Scientist: The target is a tail fiber protein from Enterobacterales: MTIYYSPATGGLYPDGEKYNSLPPDAVEITAELYSELINGQSAGKNITQNGSGLPYLSDPVIDHVADAAVMRSGLRAVADAEIAPLQDAVDLGIATDAETAALTEWKKYRVLLNRVDTSAAPEIEWPTQPGERAS

The starting design is a 69-residue minibinder: SDEEEFRRLMRLFLDALREKHPEEYAKYMAGKGSFDPEELAVAFYEFLKEEGIKVKQKWFMRFLRFLSR

In silico complex, binder last:
């Protein structure tokens, strides 16, 4: 298997015979380098180019405020998913005592999440999710 | 190591996602921009609950960072 990399497209082409036309700047890379790049990319590293146009792994630039915004959004999505069926049970008058208590805990958690100031990242005190869940 | 444990956890999650929620799996495999990070966050949370793994804020936050990048 012959493996190519195109600096122009950033693409990896692990089976050169499958491609009738490779990018004109494609360069052959070893199977060892290809494996290293794929493993590093799955681990969150970036593929970039050195001064010779050859690919290498680099660490991503960390934007703490952007990371915190994604974190708050994801935690809120979980809170919404937990709240919805609990709220339905309360609205229909069939909620158990455990479900009513869980609804209160998750709503409190969501309120605290909405108060988090992501511009203070990375110095953020995240609220603790409710530890136990009623079904 | 923590990195090896996260990759193992991700493999198990993706296997479960493919089996139980094939449409979400297809969006993930289509790449960034095709999937909804909030939907995957909820799926990962439910996976941790279903497998009896105590939801660890550490691993959930690690997953969210993975999705953000």
């Amino acid at each position: 298997m012959t493996i190519y990399y195109s600096p122009a497209t950033g693409g990896l082409y692990p089976d050169g015979e499958k491609y009738n036309s490779l990018p004109p700047d494609a360069v052959e890379i070893t199977a060892e380098l290809y494996s290293e790049l794929i493993n590093g990319q799955s681990a969150g590293k970036n593929i970039t180019q050195n001064g010779s146009g050859l690919p290498y792994l680099s660490d991503p630039v960390i934007d703490h405020v952007a990371d915190a915004a994604v974190m708050r959004s994801g935690l809120r999505a979980v809170a919404d998913a937990e709240i919805a069926p609990l709220q339905d049970a309360v609205d229909l008058g069939i909620a158990t005592d455990a479900e009513t208590a869980a609804l209160t805990e998750w709503k409190k958690y969501r309120v605290l999440l909405n108060r988090v100031d992501t511009s203070a990242a990375p110095e953020i005190e995240w609220p603790t999710q409710p530890g136990e869940r009623a079904s | 190591s923590d990195e090896e444990e996260f990759r193992r956890l991700m493999r198990l999650f993706l296997d479960a996602l493919r089996e139980k929620h094939p449409e979400e799996y297809a969006k993930y495999m289509a790449g960034k921009g095709s999937f909804d990070p909030e939907e995957l966050a909820v799926a990962f949370y439910e996976f941790l609950k279903e497998e009896g793994i105590k939801v660890k804020q550490k691993w959930f936050m690690r997953f969210l960072r993975f999705l953000s990048r």

Where do they meet?

Colleague: Binder helices 3 and 4 lie against a target helix that presents a largely nonpolar stretch, including M71, G74, L75, A77 and V78, between acidic D67 and E82. The target's W106 and W126 lie alongside. Every structure and change in binding here is predicted rather than measured.

Scientist: What do K49S in helix 3 and M61I in helix 4 do?

Colleague: They rank worse, so the start remains the incumbent, our best so far. K49 has a salt bridge to the target's E82, and M61 touches its M71 and W126. Serine drops the charge and isoleucine changes the shape, but the variant cannot be placed reliably, so the cause is uncertain.

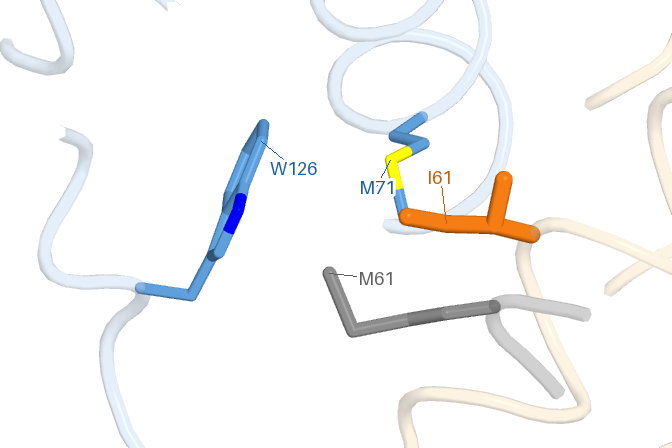
M61I laid onto the earlier pose, with the old side chain gray, the new one orange, and target M71 and W126 blue. Here and below, any dashes link polar atoms that lie close in one sampled model; some don't hold up in repeat predictions, and the text doesn't count them.

Scientist: And R65K with S68V, both in helix 4?

Colleague: Predicted binding is about unchanged, so neither is kept. Lysine still touches target M71. Valine gives up serine's hydrogen bond to target D67 but rests against D67 and V70, which may compensate.

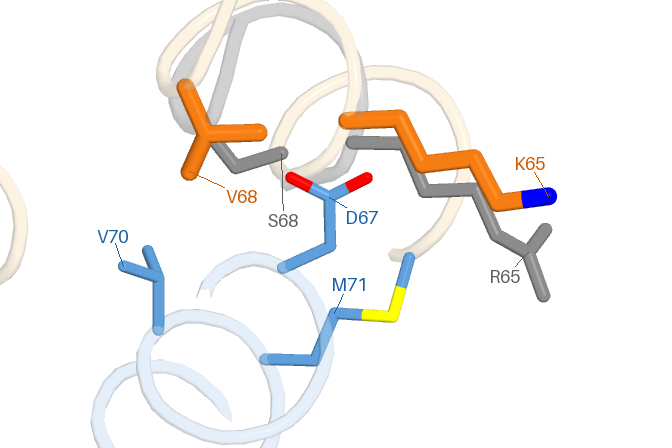
S68V and R65K by target D67, V70 and M71, with the old binder laid onto the new pose.

Scientist: What about A41K in helix 3?

Colleague: The calculation disfavors it. Alanine just grazes the target's G74 and V78, where a long, charged chain may lack room. No dependable pose is available to confirm that.

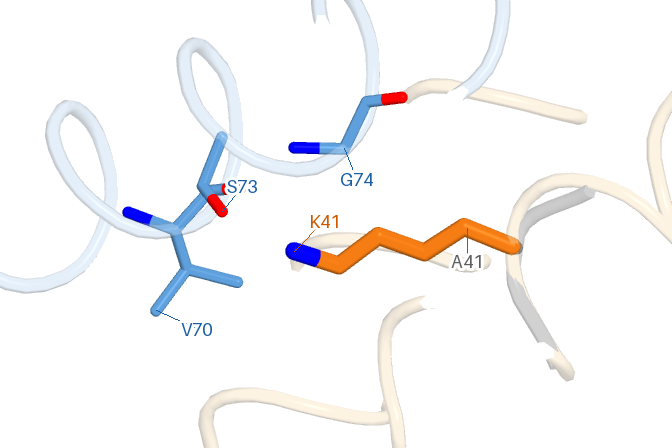
A41K laid onto the earlier pose, near target V70, S73 and G74.

Scientist: The next step pairs E38P in helix 3 with R62Y in helix 4.

Colleague: It ranks about level, and the incumbent stays. Proline touches target S73 but loses glutamate's hydrogen bond to it and the contact with target A77. Position 62 hardly engages the target with either residue.

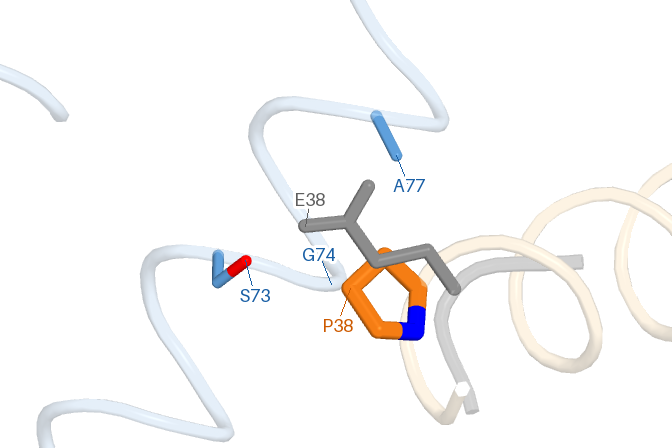
E38P beside target S73, G74 and A77.

Scientist: How does F60L in helix 4 fare?

Colleague: It is predicted to strengthen binding greatly and becomes the incumbent. Phenylalanine touches the target's G74, L75 and V78, whereas leucine keeps L75 and V78. The smaller, nonaromatic chain probably fits this patch with less crowding.

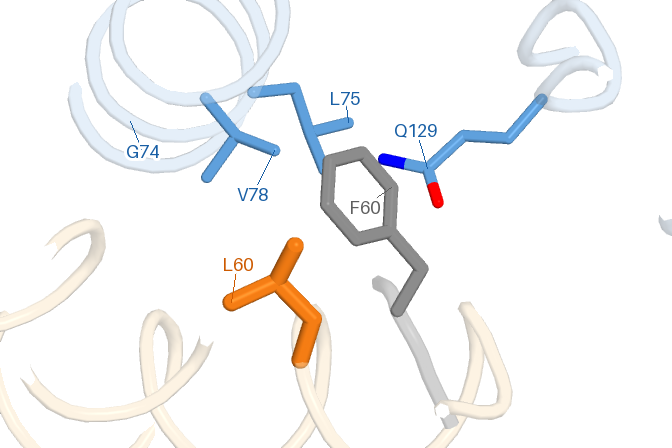
F60L among target G74, L75, V78 and Q129.

Scientist: Then F6H in helix 1 with V42F in helix 3?

Colleague: That pair is far less likely to bind, by the model. Phenylalanine at 42 keeps target A77 and V78 and adds A81, while position 6 has no lasting target contact either way. The contacts don't explain the drop, though crowding at 42 or a disturbed binder fold could.

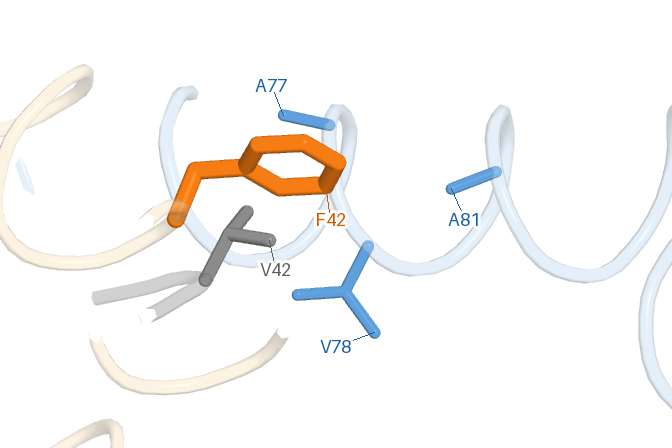
V42F against target A77, V78 and A81.

Scientist: What of Y45A in helix 3 with F66Y in helix 4?

Colleague: They rank far worse. Y45 covers the target's V78 and hydrogen-bonds to its E82. The variant docks differently, with alanine against target G74 and Y66 bonding to the backbone of target T9. Losing the ring at 45 may remove an anchor.

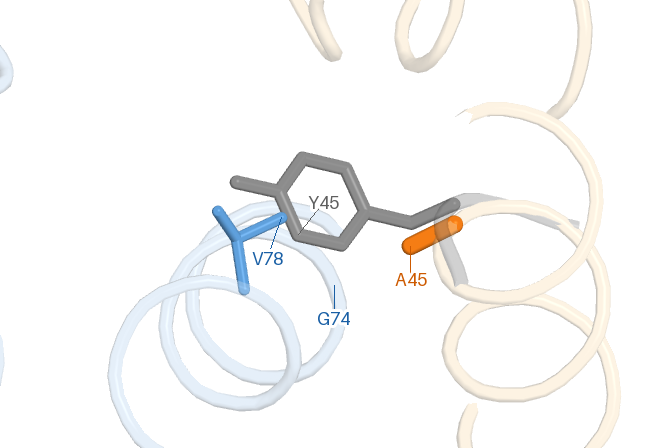
Y45A near target G74 and V78, with the old binder laid onto the new pose.

Scientist: Does the charge reversal E38K matter?

Colleague: The ranking scarcely moves, and the swap is dropped. Lysine keeps contact with target A77 but loses the hydrogen bond to target S73, suggesting that bond is dispensable.

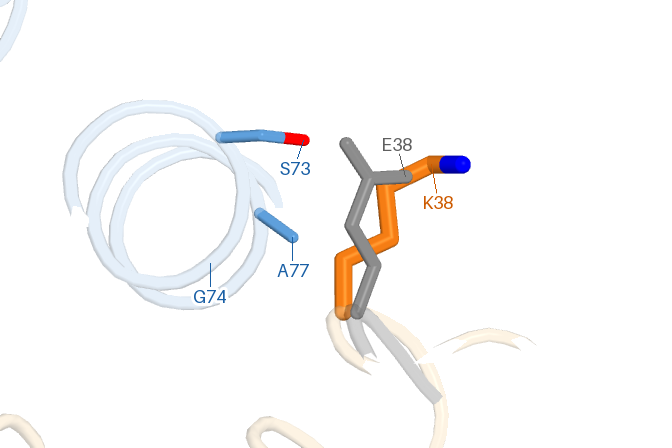
E38K beside target S73, G74 and A77.

Scientist: And F66Y with R69Q, in the binder's tail?

Colleague: The calculation has no real preference, so the incumbent holds. Glutamine gives up the salt bridge to target D67 and touches target P60 instead of I62. Y66 gains a hydrogen bond to target Q41, possibly offsetting the loss.

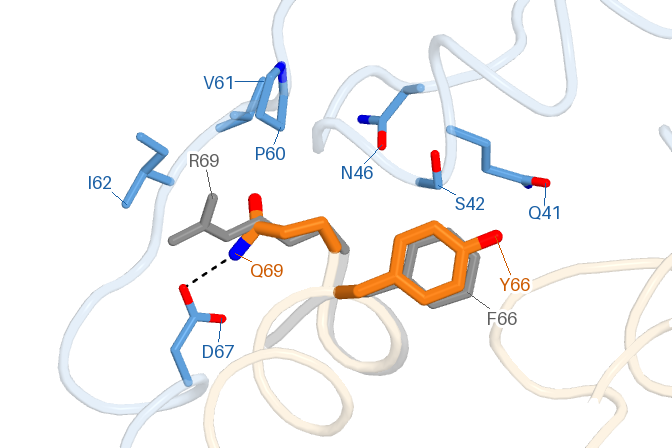
R69Q and F66Y with target Q41, S42, P60, I62 and D67.

Scientist: What happens with R7E in helix 1 plus L60F?

Colleague: Binding is predicted to weaken sharply. Position 7 only brushes the target, before and after. Phenylalanine still meets target L75 and V78, but the binder's V42 loses V78. That fits the earlier preference for leucine, although R7E may contribute.

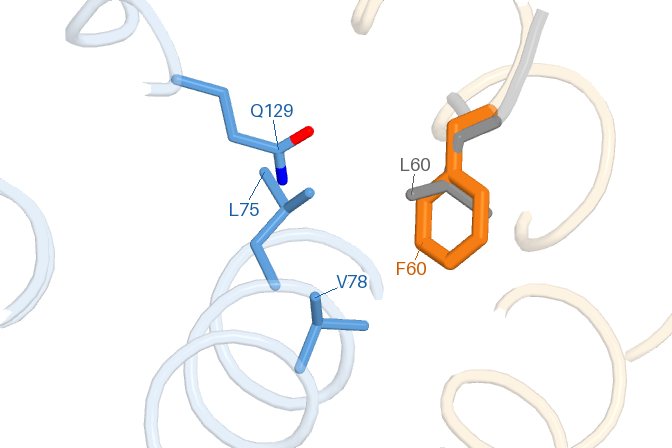
L60F by target L75, V78 and Q129.

Scientist: How about A41R with K49R?

Colleague: They are heavily disfavored by the calculation. R41 only skims the target, and R49, though still positive, loses the salt bridge to target E82. The binder shifts, and its E38 leaves target S73 and A77. Either arginine could be responsible.

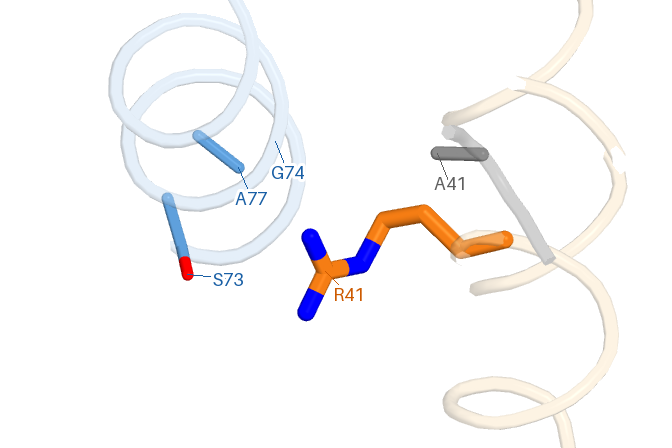
A41R near target S73, G74 and A77.

Scientist: And M29Y, over in helix 2?

Colleague: It roughly ties in rank and isn't kept. Methionine has no stable target contact, while tyrosine reaches target L12, away from the main patch. That extra contact apparently adds little.

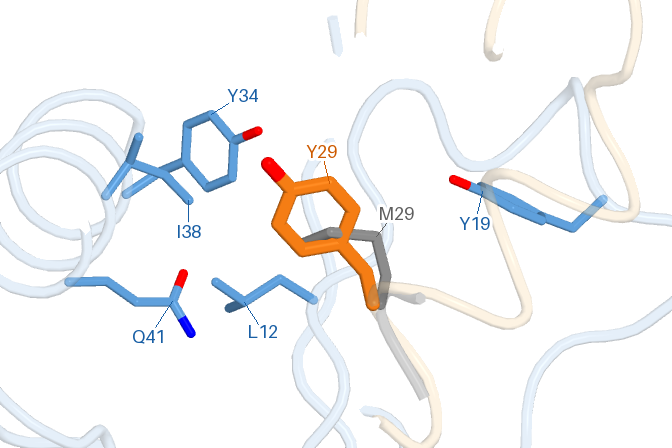
M29Y with target L12, Y19, Y34, I38 and Q41.

Scientist: Another step combines A43L in helix 3 with Q57I in helix 4.

Colleague: The calculation favors it, and both swaps join the incumbent. Isoleucine trades glutamine's hydrogen bonds, to target Y109 and the P127 and Q129 backbone, for packing against target W106, Q129 and E132. Position 43 stays off the target, yet neighboring A41, V42 and Y45 gain contacts with target G74, A81 and W106, respectively, as Y45 loses its hydrogen bond. Helix 3 may sit more snugly, through either swap.

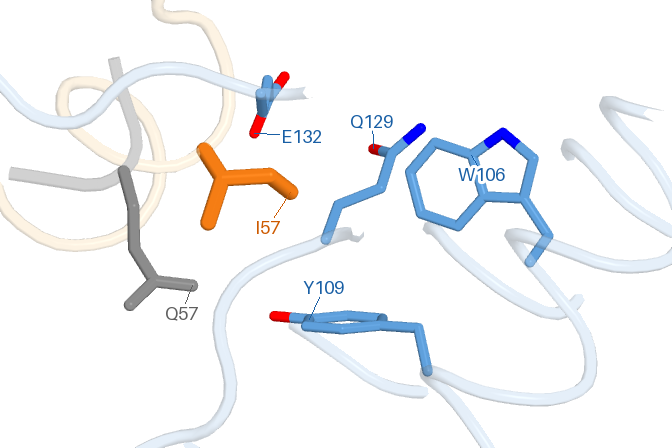
Q57I by target W106, Y109, Q129 and E132, with the old binder laid onto the new pose.

Scientist: What does A41V do?

Colleague: It ranks worse. Valine touches target G74 as alanine does, but the binder shifts and its Y45 loses target W106. Glycine lets helices approach closely, so even modest bulk opposite it may act as a wedge.

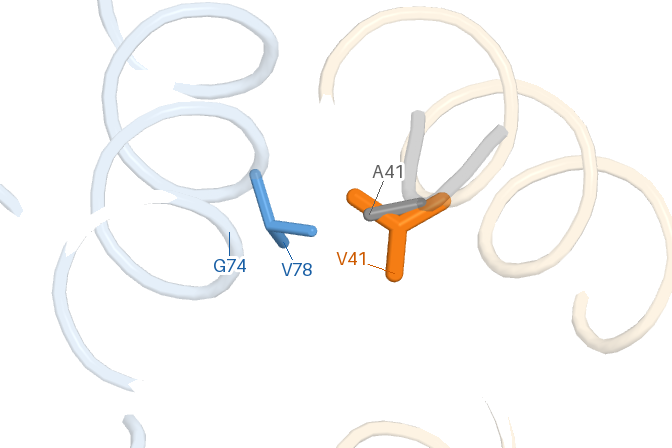
A41V facing target G74 and V78.

Scientist: Then K49A with M61L?

Colleague: By the model, binding becomes much less likely. Alanine cannot form the salt bridge to target E82. Leucine keeps target M71 and L75 but misses W126, which the longer methionine reaches. The pose also moves, and the two losses can't be separated.

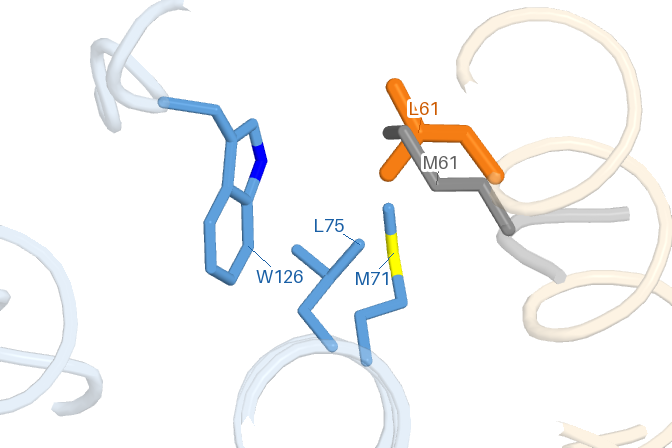
M61L among target M71, L75 and W126.

Scientist: And F66E?

Colleague: Predicted binding is essentially the same, so F66 stays. Neither side chain holds a target contact, which probably explains why such different chemistry is tolerated.

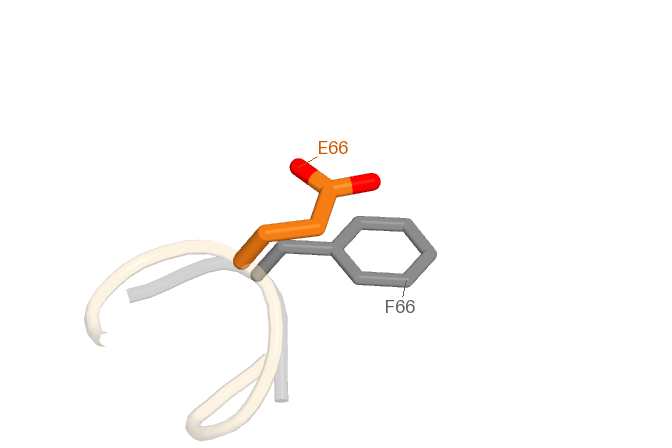
F66E, with no target residue near enough to draw.

Scientist: How does L60N compare?

Colleague: It ranks far below the incumbent. Asparagine is close to leucine in size but only grazes target L75, V78 and Q129. A polar amide is presumably a poor partner for the hydrophobic surface that leucine covers.

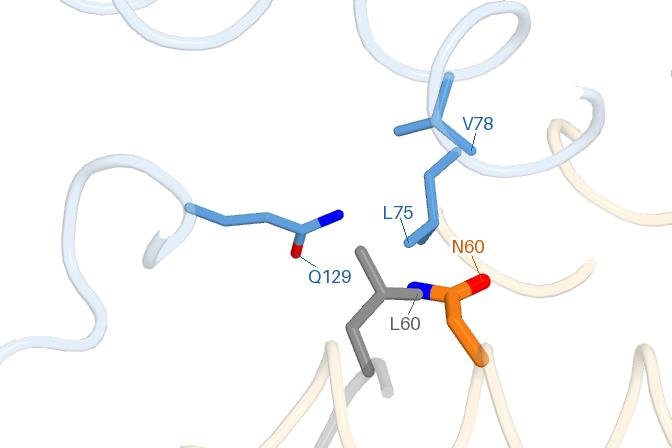
L60N by target L75, V78 and Q129.

Scientist: What about Y45N together with L64S in helix 4?

Colleague: The calculation strongly disfavors them. Y45 lies against target V78, E82 and W106, and L64 against target M71, G74 and L75. Small polar replacements probably strip packing from both helices, though the variant has no trustworthy pose.

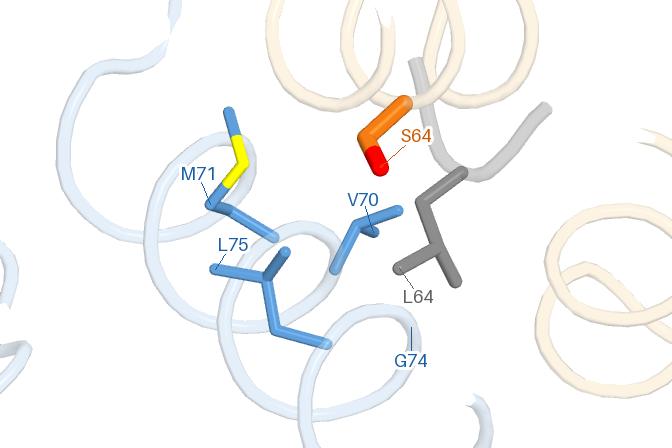
L64S near target V70, M71, G74 and L75.

Scientist: And E38D with I57Q?

Colleague: This step is predicted to strengthen binding and becomes the incumbent. The shorter aspartate keeps the hydrogen bond to target S73 and adds one to the backbone of target G74. Glutamine regains its bonds to the target backbone at P127 and Q129. With a shift in pose, the backbone of binder K56 also bonds to target E132. Neither swap can be credited alone.

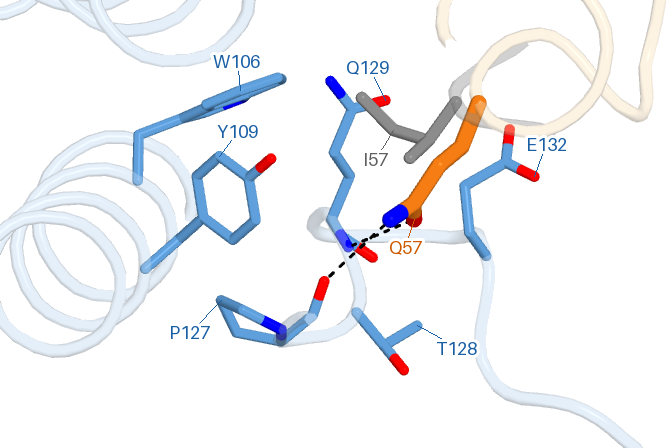
I57Q with target W106, Y109, P127, T128, Q129 and E132.

Scientist: Which design is best overall?

Colleague: That one. It carries E38D, A43L and F60L, ranks far above the start, and has a confidently predicted interface: SDEEEFRRLMRLFLDALREKHPEEYAKYMAGKGSFDPDELAVLFYEFLKEEGIKVKQKWLMRFLRFLSR

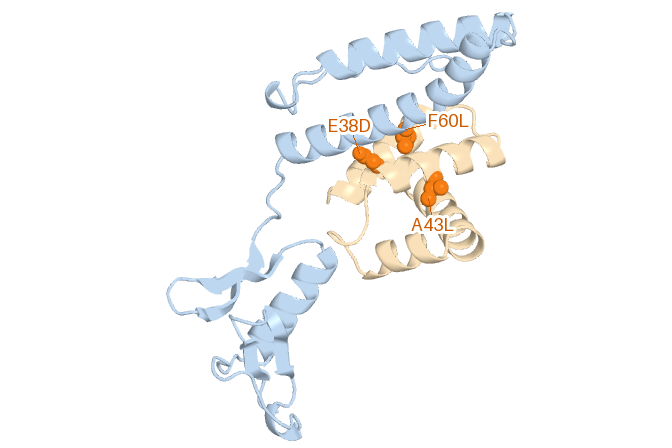
The final complex, with the target pale blue, the binder pale orange, and side chains that differ from the start as orange spheres.

Scientist: So what does this target want from a binder?

Colleague: The predictions favor a closely fitted hydrophobic center over the target's M71, G74, L75 and V78. The clearest preference is leucine at binder position 60, over both bulkier phenylalanine and polar asparagine, along with small alanine at 41. They also favor keeping the binder's compact V42, aromatic Y45 and nonpolar M61 and L64, plus K49 opposite target E82, though that evidence comes from paired swaps.

At the rim, the favored design uses D38 and Q57 to hydrogen-bond to the target's backbone, with L43 possibly helping from within the binder. Its positions 29, 62, 65, 66, 68 and 69 appear more forgiving. By the model, the things to avoid are bulk opposite target G74, small polar residues in the hydrophobic center, and swaps that give up the salt bridge to target E82.